Interviewer: The target is a Sel1 repeat family protein from an unclassified Thiomonas.

Target sequence: MYSNGDGVPQDYAQAVSWLSKAVNQSFAPAEDALGTMYAKGLGVPQDDVIAYELYNISATNASPQHNYAAANREKLGAQMTQRQLAEGQSLTRRMLNMGILNAIKSMR

Starting nanobody, numbered sequentially: EVQLVESGGGLVQAGGSLRLSCVASGIDLEYIVVAWYRQPPGNERDWVATIFGSKIKYADSVKGRFTVSRDNAKNTLYLQMNSLEPEDTATYYCWDLNHDIWGQGTLVTVSS

Co-folded model of the target and the binder:
Amino acid sequence: MYSNGDGVPQDYAQAVSWLSKAVNQSFAPAEDALGTMYAKGLGVPQDDVIAYELYNISATNASPQHNYAAANREKLGAQMTQRQLAEGQSLTRRMLNMGILNAIKSMR
Amino acid sequence: EVQLVESGGGLVQAGGSLRLSCVASGIDLEYIVVAWYRQPPGNERDWVATIFGSKIKYADSVKGRFTVSRDNAKNTLYLQMNSLEPEDTATYYCWDLNHDIWGQGTLVTVSS
């Protein structure tokens, strides 16, 4: 019940909701935390491409001394395929055009 | 290595108060999203409160009775629990949402 991607309690969905609001305001720790929720499927369907791009955005917004997202991005990227990484670059373009949360919703 | 260690639990009478601590190492609490959760005996974990940046959100069941604070110099998150009720009996956990790391928990027992 503490395992990644398993039947996580319903309250993780509420955490996703709160984090999503903070992401709209470009808050780096929230972008990083939401990335982790996608990487592990906590309250959302697991998706490494979305997680990677959230980490990438967070790493751009974070201070250099406390850039936890950059480390998370490196760990995740090391286990992703080249096609997934290319999908991430396309997702970045959509995020710039329509906003982070709208781009994520469009991938359904 | 990121670690979270909760302390301050114990037995308290209904109407009483306790302050829980969550000491972090390996990360700086100021730059992550941290939450308090609790697990009543025989039940699933319930959300209590979340702090991110200067924002704090509380579950309705604890709003007005529980207060979250963070001491950055001690890298410690606090949960001040007032007006405790028997239904507040649970093991309390802090959770680093950014790394998906949980503490081991501290037991709070509220007697009637």
């Amino acid at each position: 019940m503490y395992s990644n991607g398993d039947g996580v309690p319903q309250d993780y969905a509420q955490a996703v909701s709160w984090l999503s609001k903070a992401v709209n305001q470009s808050f780096a720790p929230a972008e990083d935390a939401l990335g982790t929720m996608y990487a592990k499927g906590l309250g959302v369907p697991q998706d490494d491409v979305i997680a990677y791009e959230l980490y990438n955005i967070s790493a751009t917004n974070a201070s250099p001394q406390h850039n936890y997202a950059a480390a998370n991005r490196e760990k995740l990227g090391a286990q992703m395929t080249q096609r997934q990484l290319a999908e991430g670059q396309s997702l970045t373009r959509r995020m710039l055009n329509m906003g982070i949360l709208n781009a994520i919703k469009s991938m359904r | 290595e990121v670690q979270l260690v909760e302390s301050g639990g114990g037995l308290v009478q209904a109407g009483g108060s306790l302050r829980l601590s969550c000491v972090a190492s390996g990360i700086d609490l100021e730059y992550i999203v941290v939450a308090w959760y609790r697990q009543p005996p025989g039940n699933e974990r319930d959300w209590v409160a979340t702090i991110f940046g200067s924002k704090i959100k509380y579950a309705d069941s604890v709003k007005g009775r529980f207060t979250v604070s963070r001491d950055n110099a001690k890298n410690t998150l606090y949960l001040q629990m007032n007006s405790l009720e028997p239904e507040d009996t649970a093991t309390y956990y802090c959770w680093d949402l950014n790394h998906d790391i949980w503490g081991q928990g501290t037991l709070v027992t509220v007697s009637s």

Designer: All structures and outcomes here are model predictions, untested by experiment.

Interviewer: What is the predicted verdict on L97W, in the binder's CDR3?

Designer: Strongly detrimental. Leucine only grazes the target's A15, L19, A33 and T36, and with tryptophan no reliable complex emerges. The large ring probably cannot fit between these helical residues.

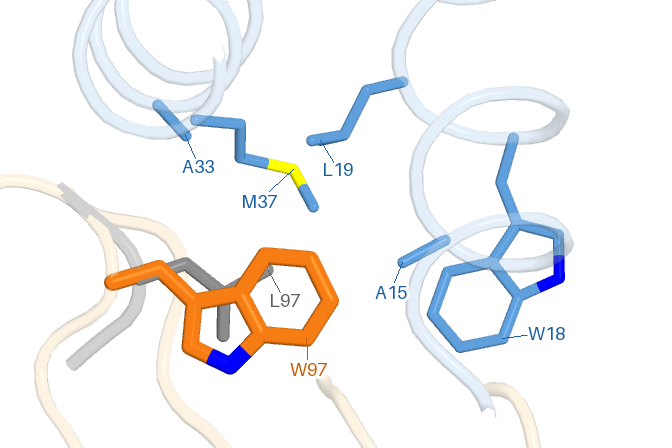
L97W near target A15, L19 and A33, with the old side chain gray, the new one orange and target residues blue. Only one of the repeated predictions is pictured each time, with dashes for its possible hydrogen bonds; a bond that most other predictions lack is treated as absent in the text.

Interviewer: Is I32K, in CDR1, neutral for predicted binding?

Designer: No, it's very harmful. Isoleucine rests against the target's Y68, while lysine leaves the placement uncertain. A flexible, charged chain may be a poor substitute for that compact hydrophobic contact.

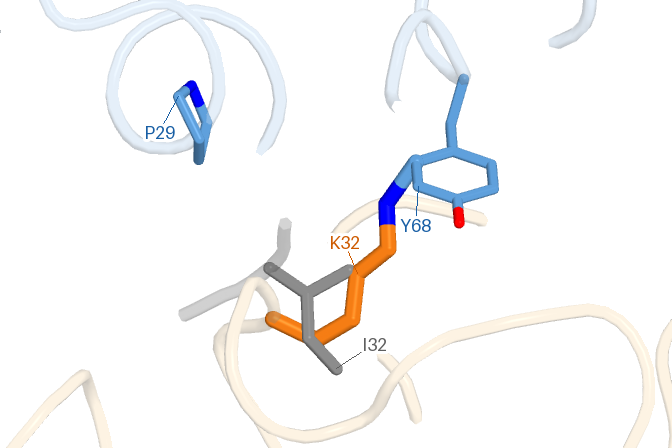
I32K beside target P29 and Y68.

Interviewer: Is the Y31S variant, also in CDR1, predicted to bind better?

Designer: No, far worse. Tyrosine lies against the target's H66, and serine gives no dependable pose. In this design, the ring may help steady the loop.

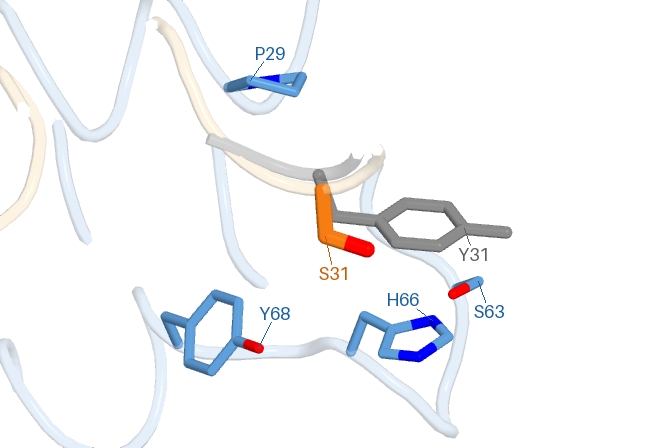
Y31S near target P29, H66 and Y68.

Interviewer: What is the predicted verdict on F52R, in CDR2?

Designer: Detrimental. Arginine touches the target's A22 and F27 just as phenylalanine does, so the contacts don't explain the loss. A charge may sit badly beside those nonpolar residues.

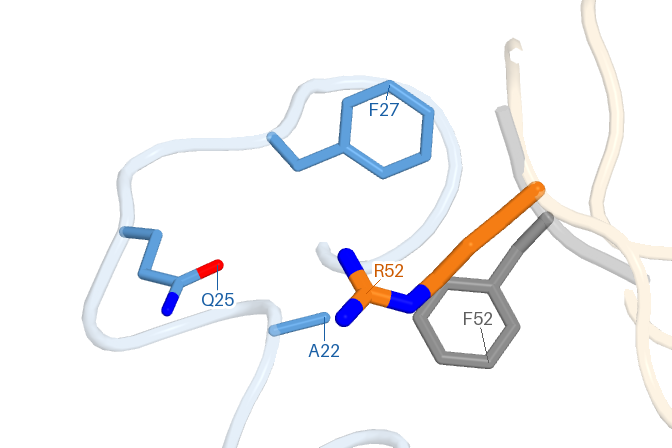
F52R near target A22, Q25 and F27.

Interviewer: Is I32F expected to be neutral for binding?

Designer: No, it's strongly detrimental. Isoleucine's contact with target Y68 gives way to an unresolved complex. Since phenylalanine is hydrophobic and fares badly like lysine, shape probably matters here too.

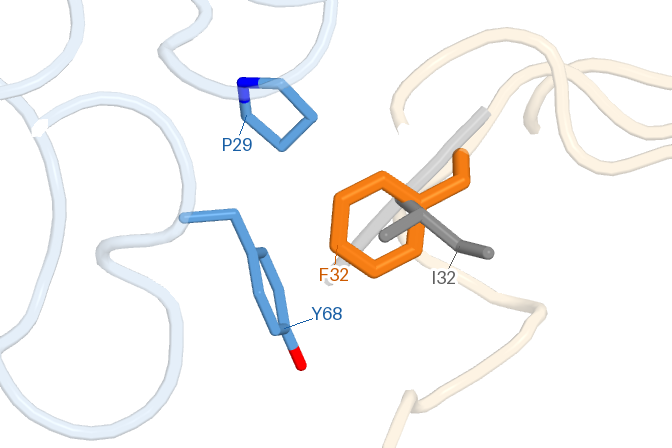
I32F beside target P29 and Y68.

Interviewer: Is L97E predicted to make a better binder?

Designer: No, a much worse one, without a trustworthy pose. Glutamate would bring a charge to the mostly nonpolar patch that leucine brushes, and shedding its water there is probably costly.

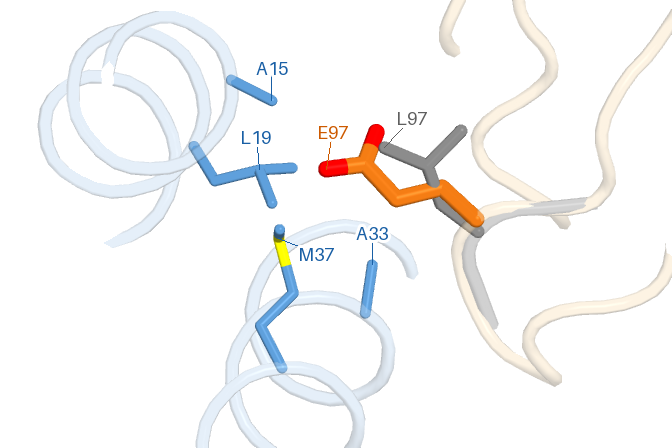
L97E laid onto the earlier design's pose, near target A15, L19, A33 and M37.

Interviewer: What is the predicted verdict on D28Y+L97I, in CDR1 and CDR3?

Designer: Beneficial, and the pair becomes the baseline. Tyrosine loses aspartate's hydrogen bond to target H66 but still leans on it, keeping the backbone hydrogen bond to target Y68. Isoleucine packs against the target's W18, A33 and M37, where leucine made only glancing contacts. The binder's W47 also gains target Q14. Isoleucine's branching may suit the patch, but neither mutation can be credited alone.

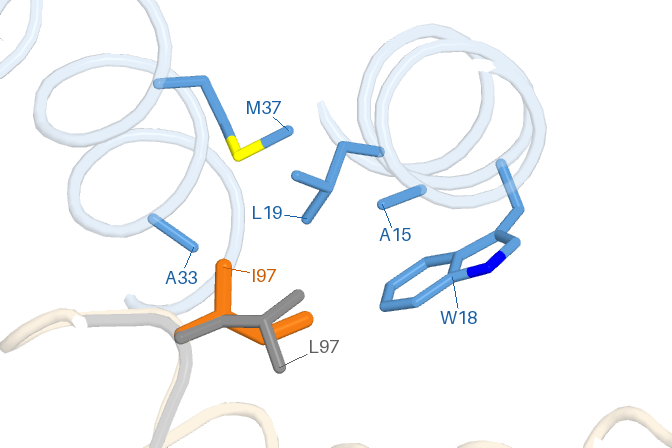
L97I among target W18, A33 and M37.

Interviewer: Is Y28S neutral for predicted binding?

Designer: Yes, about neutral, so tyrosine stays. Serine gives up the packing on target H66 but retains the backbone bond to target Y68, while binder V33 picks up target A30. The ring appears dispensable.

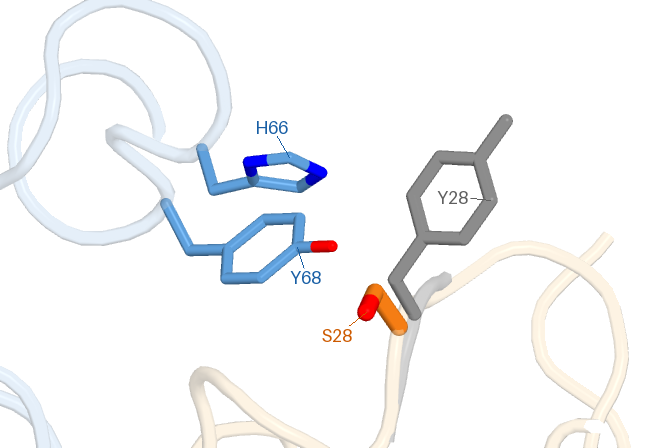
Y28S beside target H66 and Y68.

Interviewer: Is the W95Y variant, in CDR3, predicted to bind better?

Designer: No, far worse. Tryptophan sits against the target's Y12 and M37, whereas tyrosine yields no credible docking. Its smaller, more polar ring may cover that hydrophobic surface poorly.

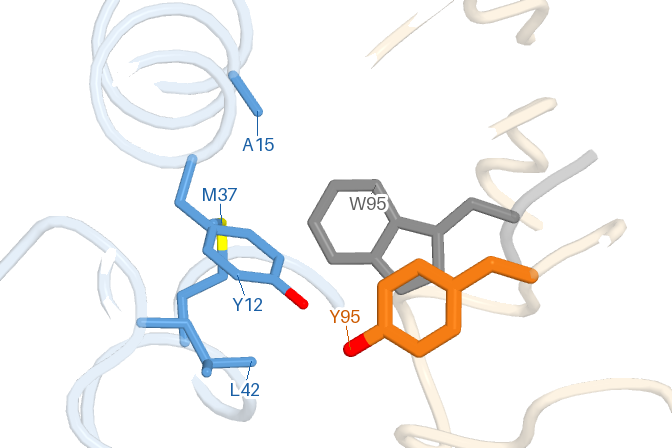
W95Y near target Y12, M37 and L42.

Interviewer: What is the predicted verdict on Y28M?

Designer: Neutral, so the baseline stands. Methionine preserves both the packing on target H66 and the backbone bond to target Y68. Binder V33 gains target A30, and binder W47 loses target Q14. Again the backbone seems to matter more than the side chain.

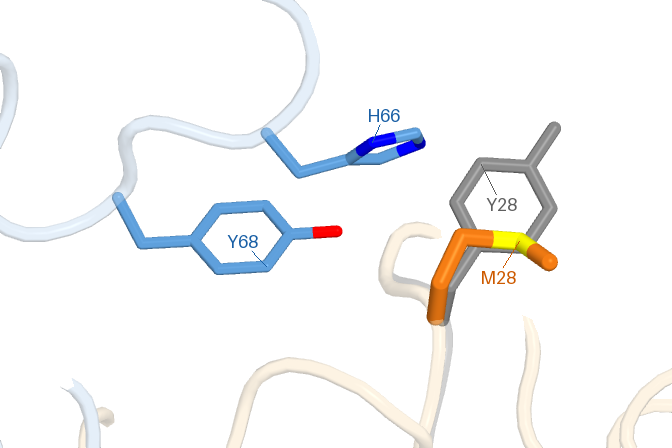
Y28M beside target H66 and Y68.

Interviewer: Is N98H, in CDR3, expected to leave binding unchanged?

Designer: No, it's highly detrimental. Asparagine hydrogen-bonds to the target's D32 and P29 backbone, nestles against target D32 and A33, and bonds to target T36 through its own backbone. With histidine the pose is uncertain, perhaps because a ring cannot reproduce that geometry.

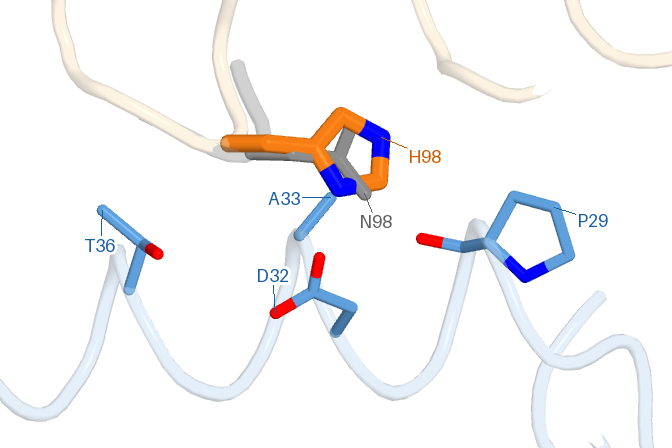
N98H among target P29, D32, A33 and T36.

Interviewer: Is I97Y predicted to be the better binder?

Designer: No, far worse. Isoleucine fits against target W18, A33 and M37, but tyrosine leaves no convincing complex. Together with tryptophan, this suggests too little room for an aromatic ring.

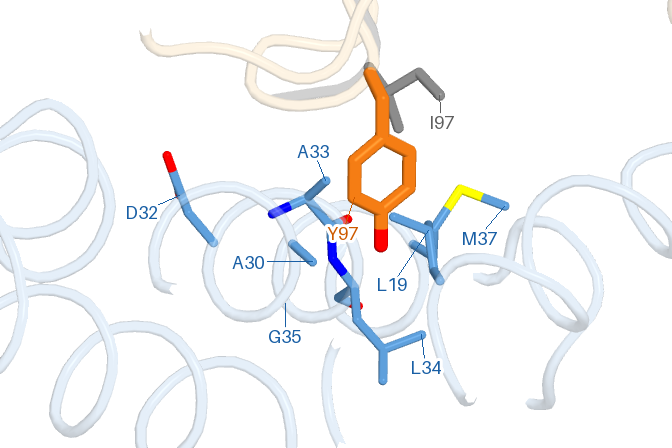
I97Y laid onto the earlier design's pose, near target L19, A33 and M37.

Interviewer: What is the predicted verdict on Y31S in the current baseline?

Designer: Neutral, and it isn't adopted. Serine touches the target's H66 and Y68, as tyrosine does here. This same mutation was very damaging in the starting design, so D28Y+L97I may make the binder less reliant on this ring. A mutation's effect can depend on its background.

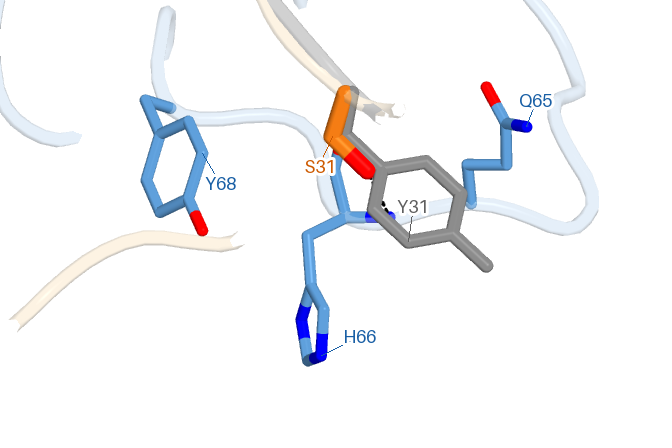
Y31S near target Q65, H66 and Y68.

Interviewer: Is G53V, in CDR2, neutral for predicted binding?

Designer: No, it's strongly detrimental. Both residues barely reach target F27, but the binder shifts. Its Y28 swaps the backbone bond to target Y68 for packing, and its I32 loses that residue. Binder V33 trades target P29 for A15, while binder Y31 gains target P29. The loop may need glycine's backbone freedom.

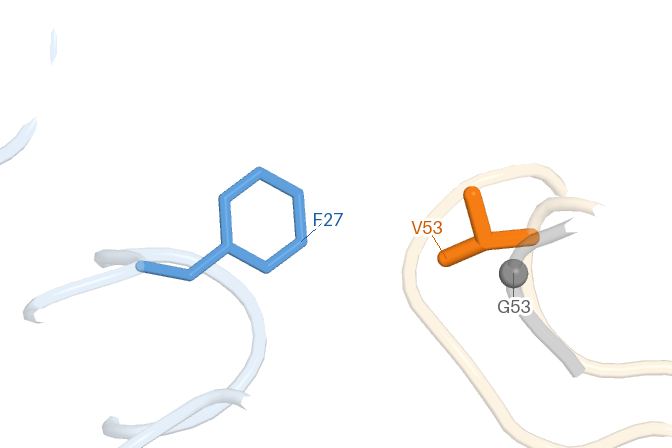
G53V near target F27, with the old binder laid onto the new pose.

Interviewer: Is the T50N variant, in CDR2, predicted to bind better?

Designer: No, much worse. Threonine rests on the target's W18, and with asparagine the model cannot place the binder reliably. A polar amide probably suits that aromatic surface less than threonine's methyl group does.

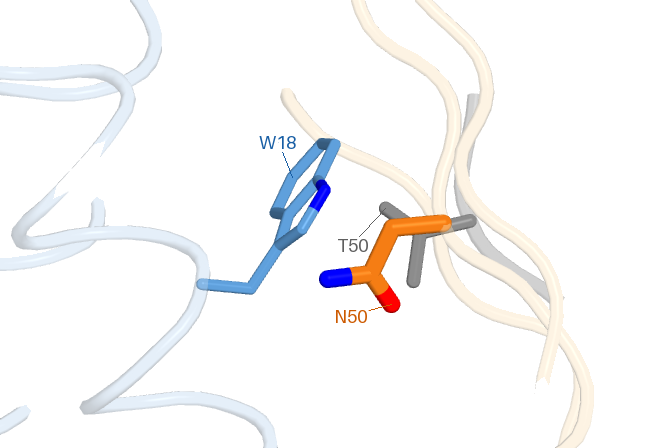
T50N beside target W18.

Interviewer: What is the predicted verdict on N98Q?

Designer: Strongly detrimental, with no dependable pose. Glutamine keeps the amide but adds a carbon, which may overshoot asparagine's hydrogen bonds to target D32 and the P29 backbone. As with histidine, being polar isn't enough.

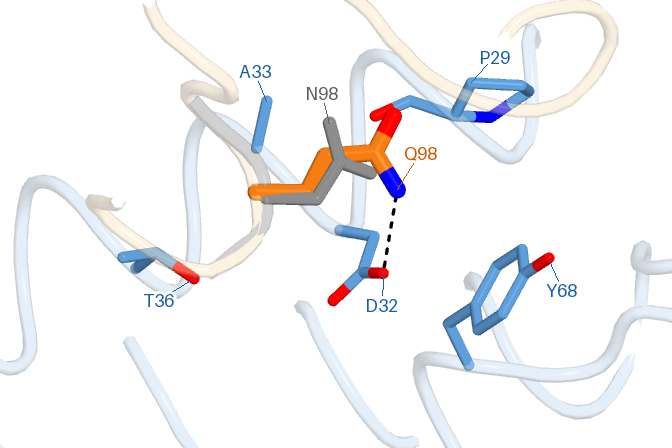
N98Q near target P29, D32, A33 and T36.

Interviewer: Is Y28W+Y31F expected to be neutral for binding?

Designer: No, it's very detrimental. The binder's tyrosines contact target H66 and Y68, and replacing both leaves the complex unresolved. Each position tolerates serine in this baseline, so crowding by tryptophan is plausible, but the trial cannot separate the two mutations.

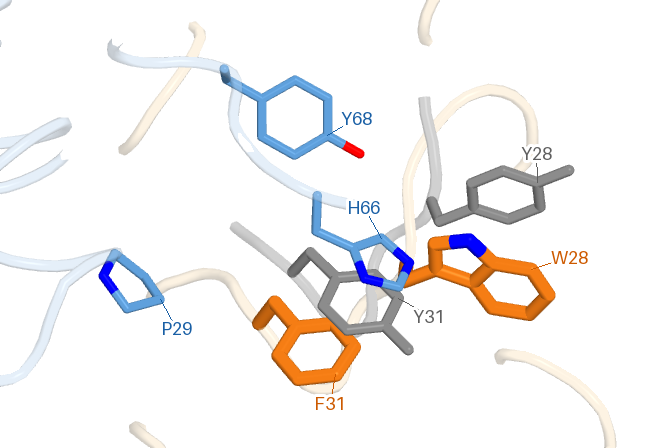
Y28W+Y31F near target P29, H66 and Y68.

Interviewer: Is T50V predicted to make a better binder?

Designer: Yes, and it joins the baseline. Valine keeps the contact with target W18, and binder V33 gains target A30. Valine has threonine's shape with a methyl replacing the hydroxyl. Given asparagine's result, this spot seems to favor a small nonpolar group.

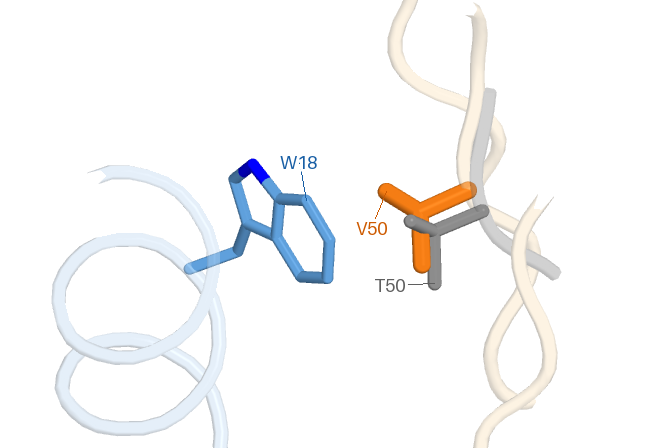
T50V beside target W18.

Interviewer: What is the predicted verdict on F52G?

Designer: Beneficial, so it is carried forward. Phenylalanine packs against target A22 and F27, whereas glycine only skims target W18 and F27. The binder's W47 and I97 also lose contact with target W18. These losses don't explain the gain. Removing bulk may let the loop settle, which would fit arginine's poor showing.

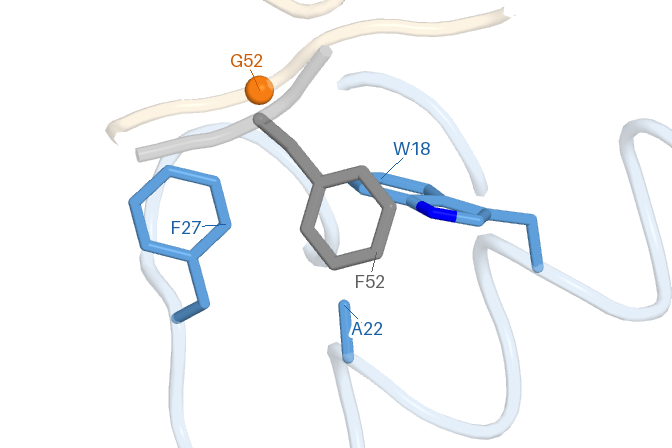
F52G near target W18, A22 and F27.

Interviewer: Which design is best overall?

Designer: The one carrying D28Y+T50V+F52G+L97I. It has a confidently modelled interface and is predicted to bind far better than the starting nanobody.

Final sequence: EVQLVESGGGLVQAGGSLRLSCVASGIYLEYIVVAWYRQPPGNERDWVAVIGGSKIKYADSVKGRFTVSRDNAKNTLYLQMNSLEPEDTATYYCWDINHDIWGQGTLVTVSS

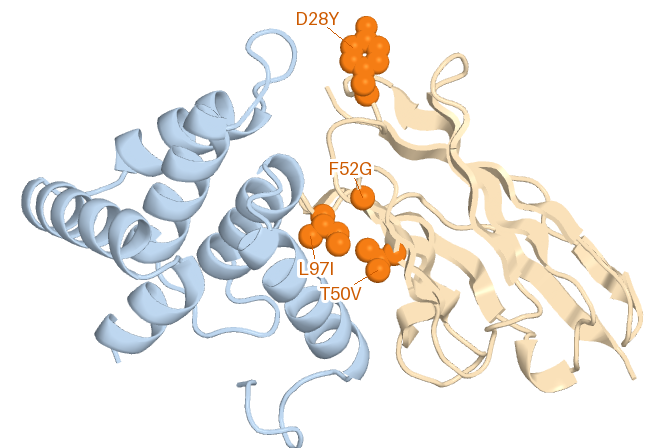
The final complex, with the target pale blue, the binder pale orange and side chains that differ from the start as orange spheres.

Interviewer: What does this target want from a binder?

Designer: The predictions favor compact hydrophobic side chains against its helices: binder I97 on target A33 and M37, V50 on target W18, and I32 on target Y68. They also favor the broad ring of binder W95 over target Y12 and M37, and the short amide of binder N98 bonding to target D32 and the P29 backbone. Binder V33's hydrophobic packing and binder D100's salt bridge to target K40 contribute contacts too, though neither position was varied.

In the binder, glycine is preferred at 52 and 53. Position 28 accepts tyrosine, serine or methionine, each keeping the backbone bond to target Y68, while tolerance at 31 depends on the background. The predictions argue against aromatic rings or the tested charges at 32 and 97, arginine at 52, asparagine at 50, tyrosine at 95, valine at 53, larger side chains at 98, and the Y28W+Y31F pair.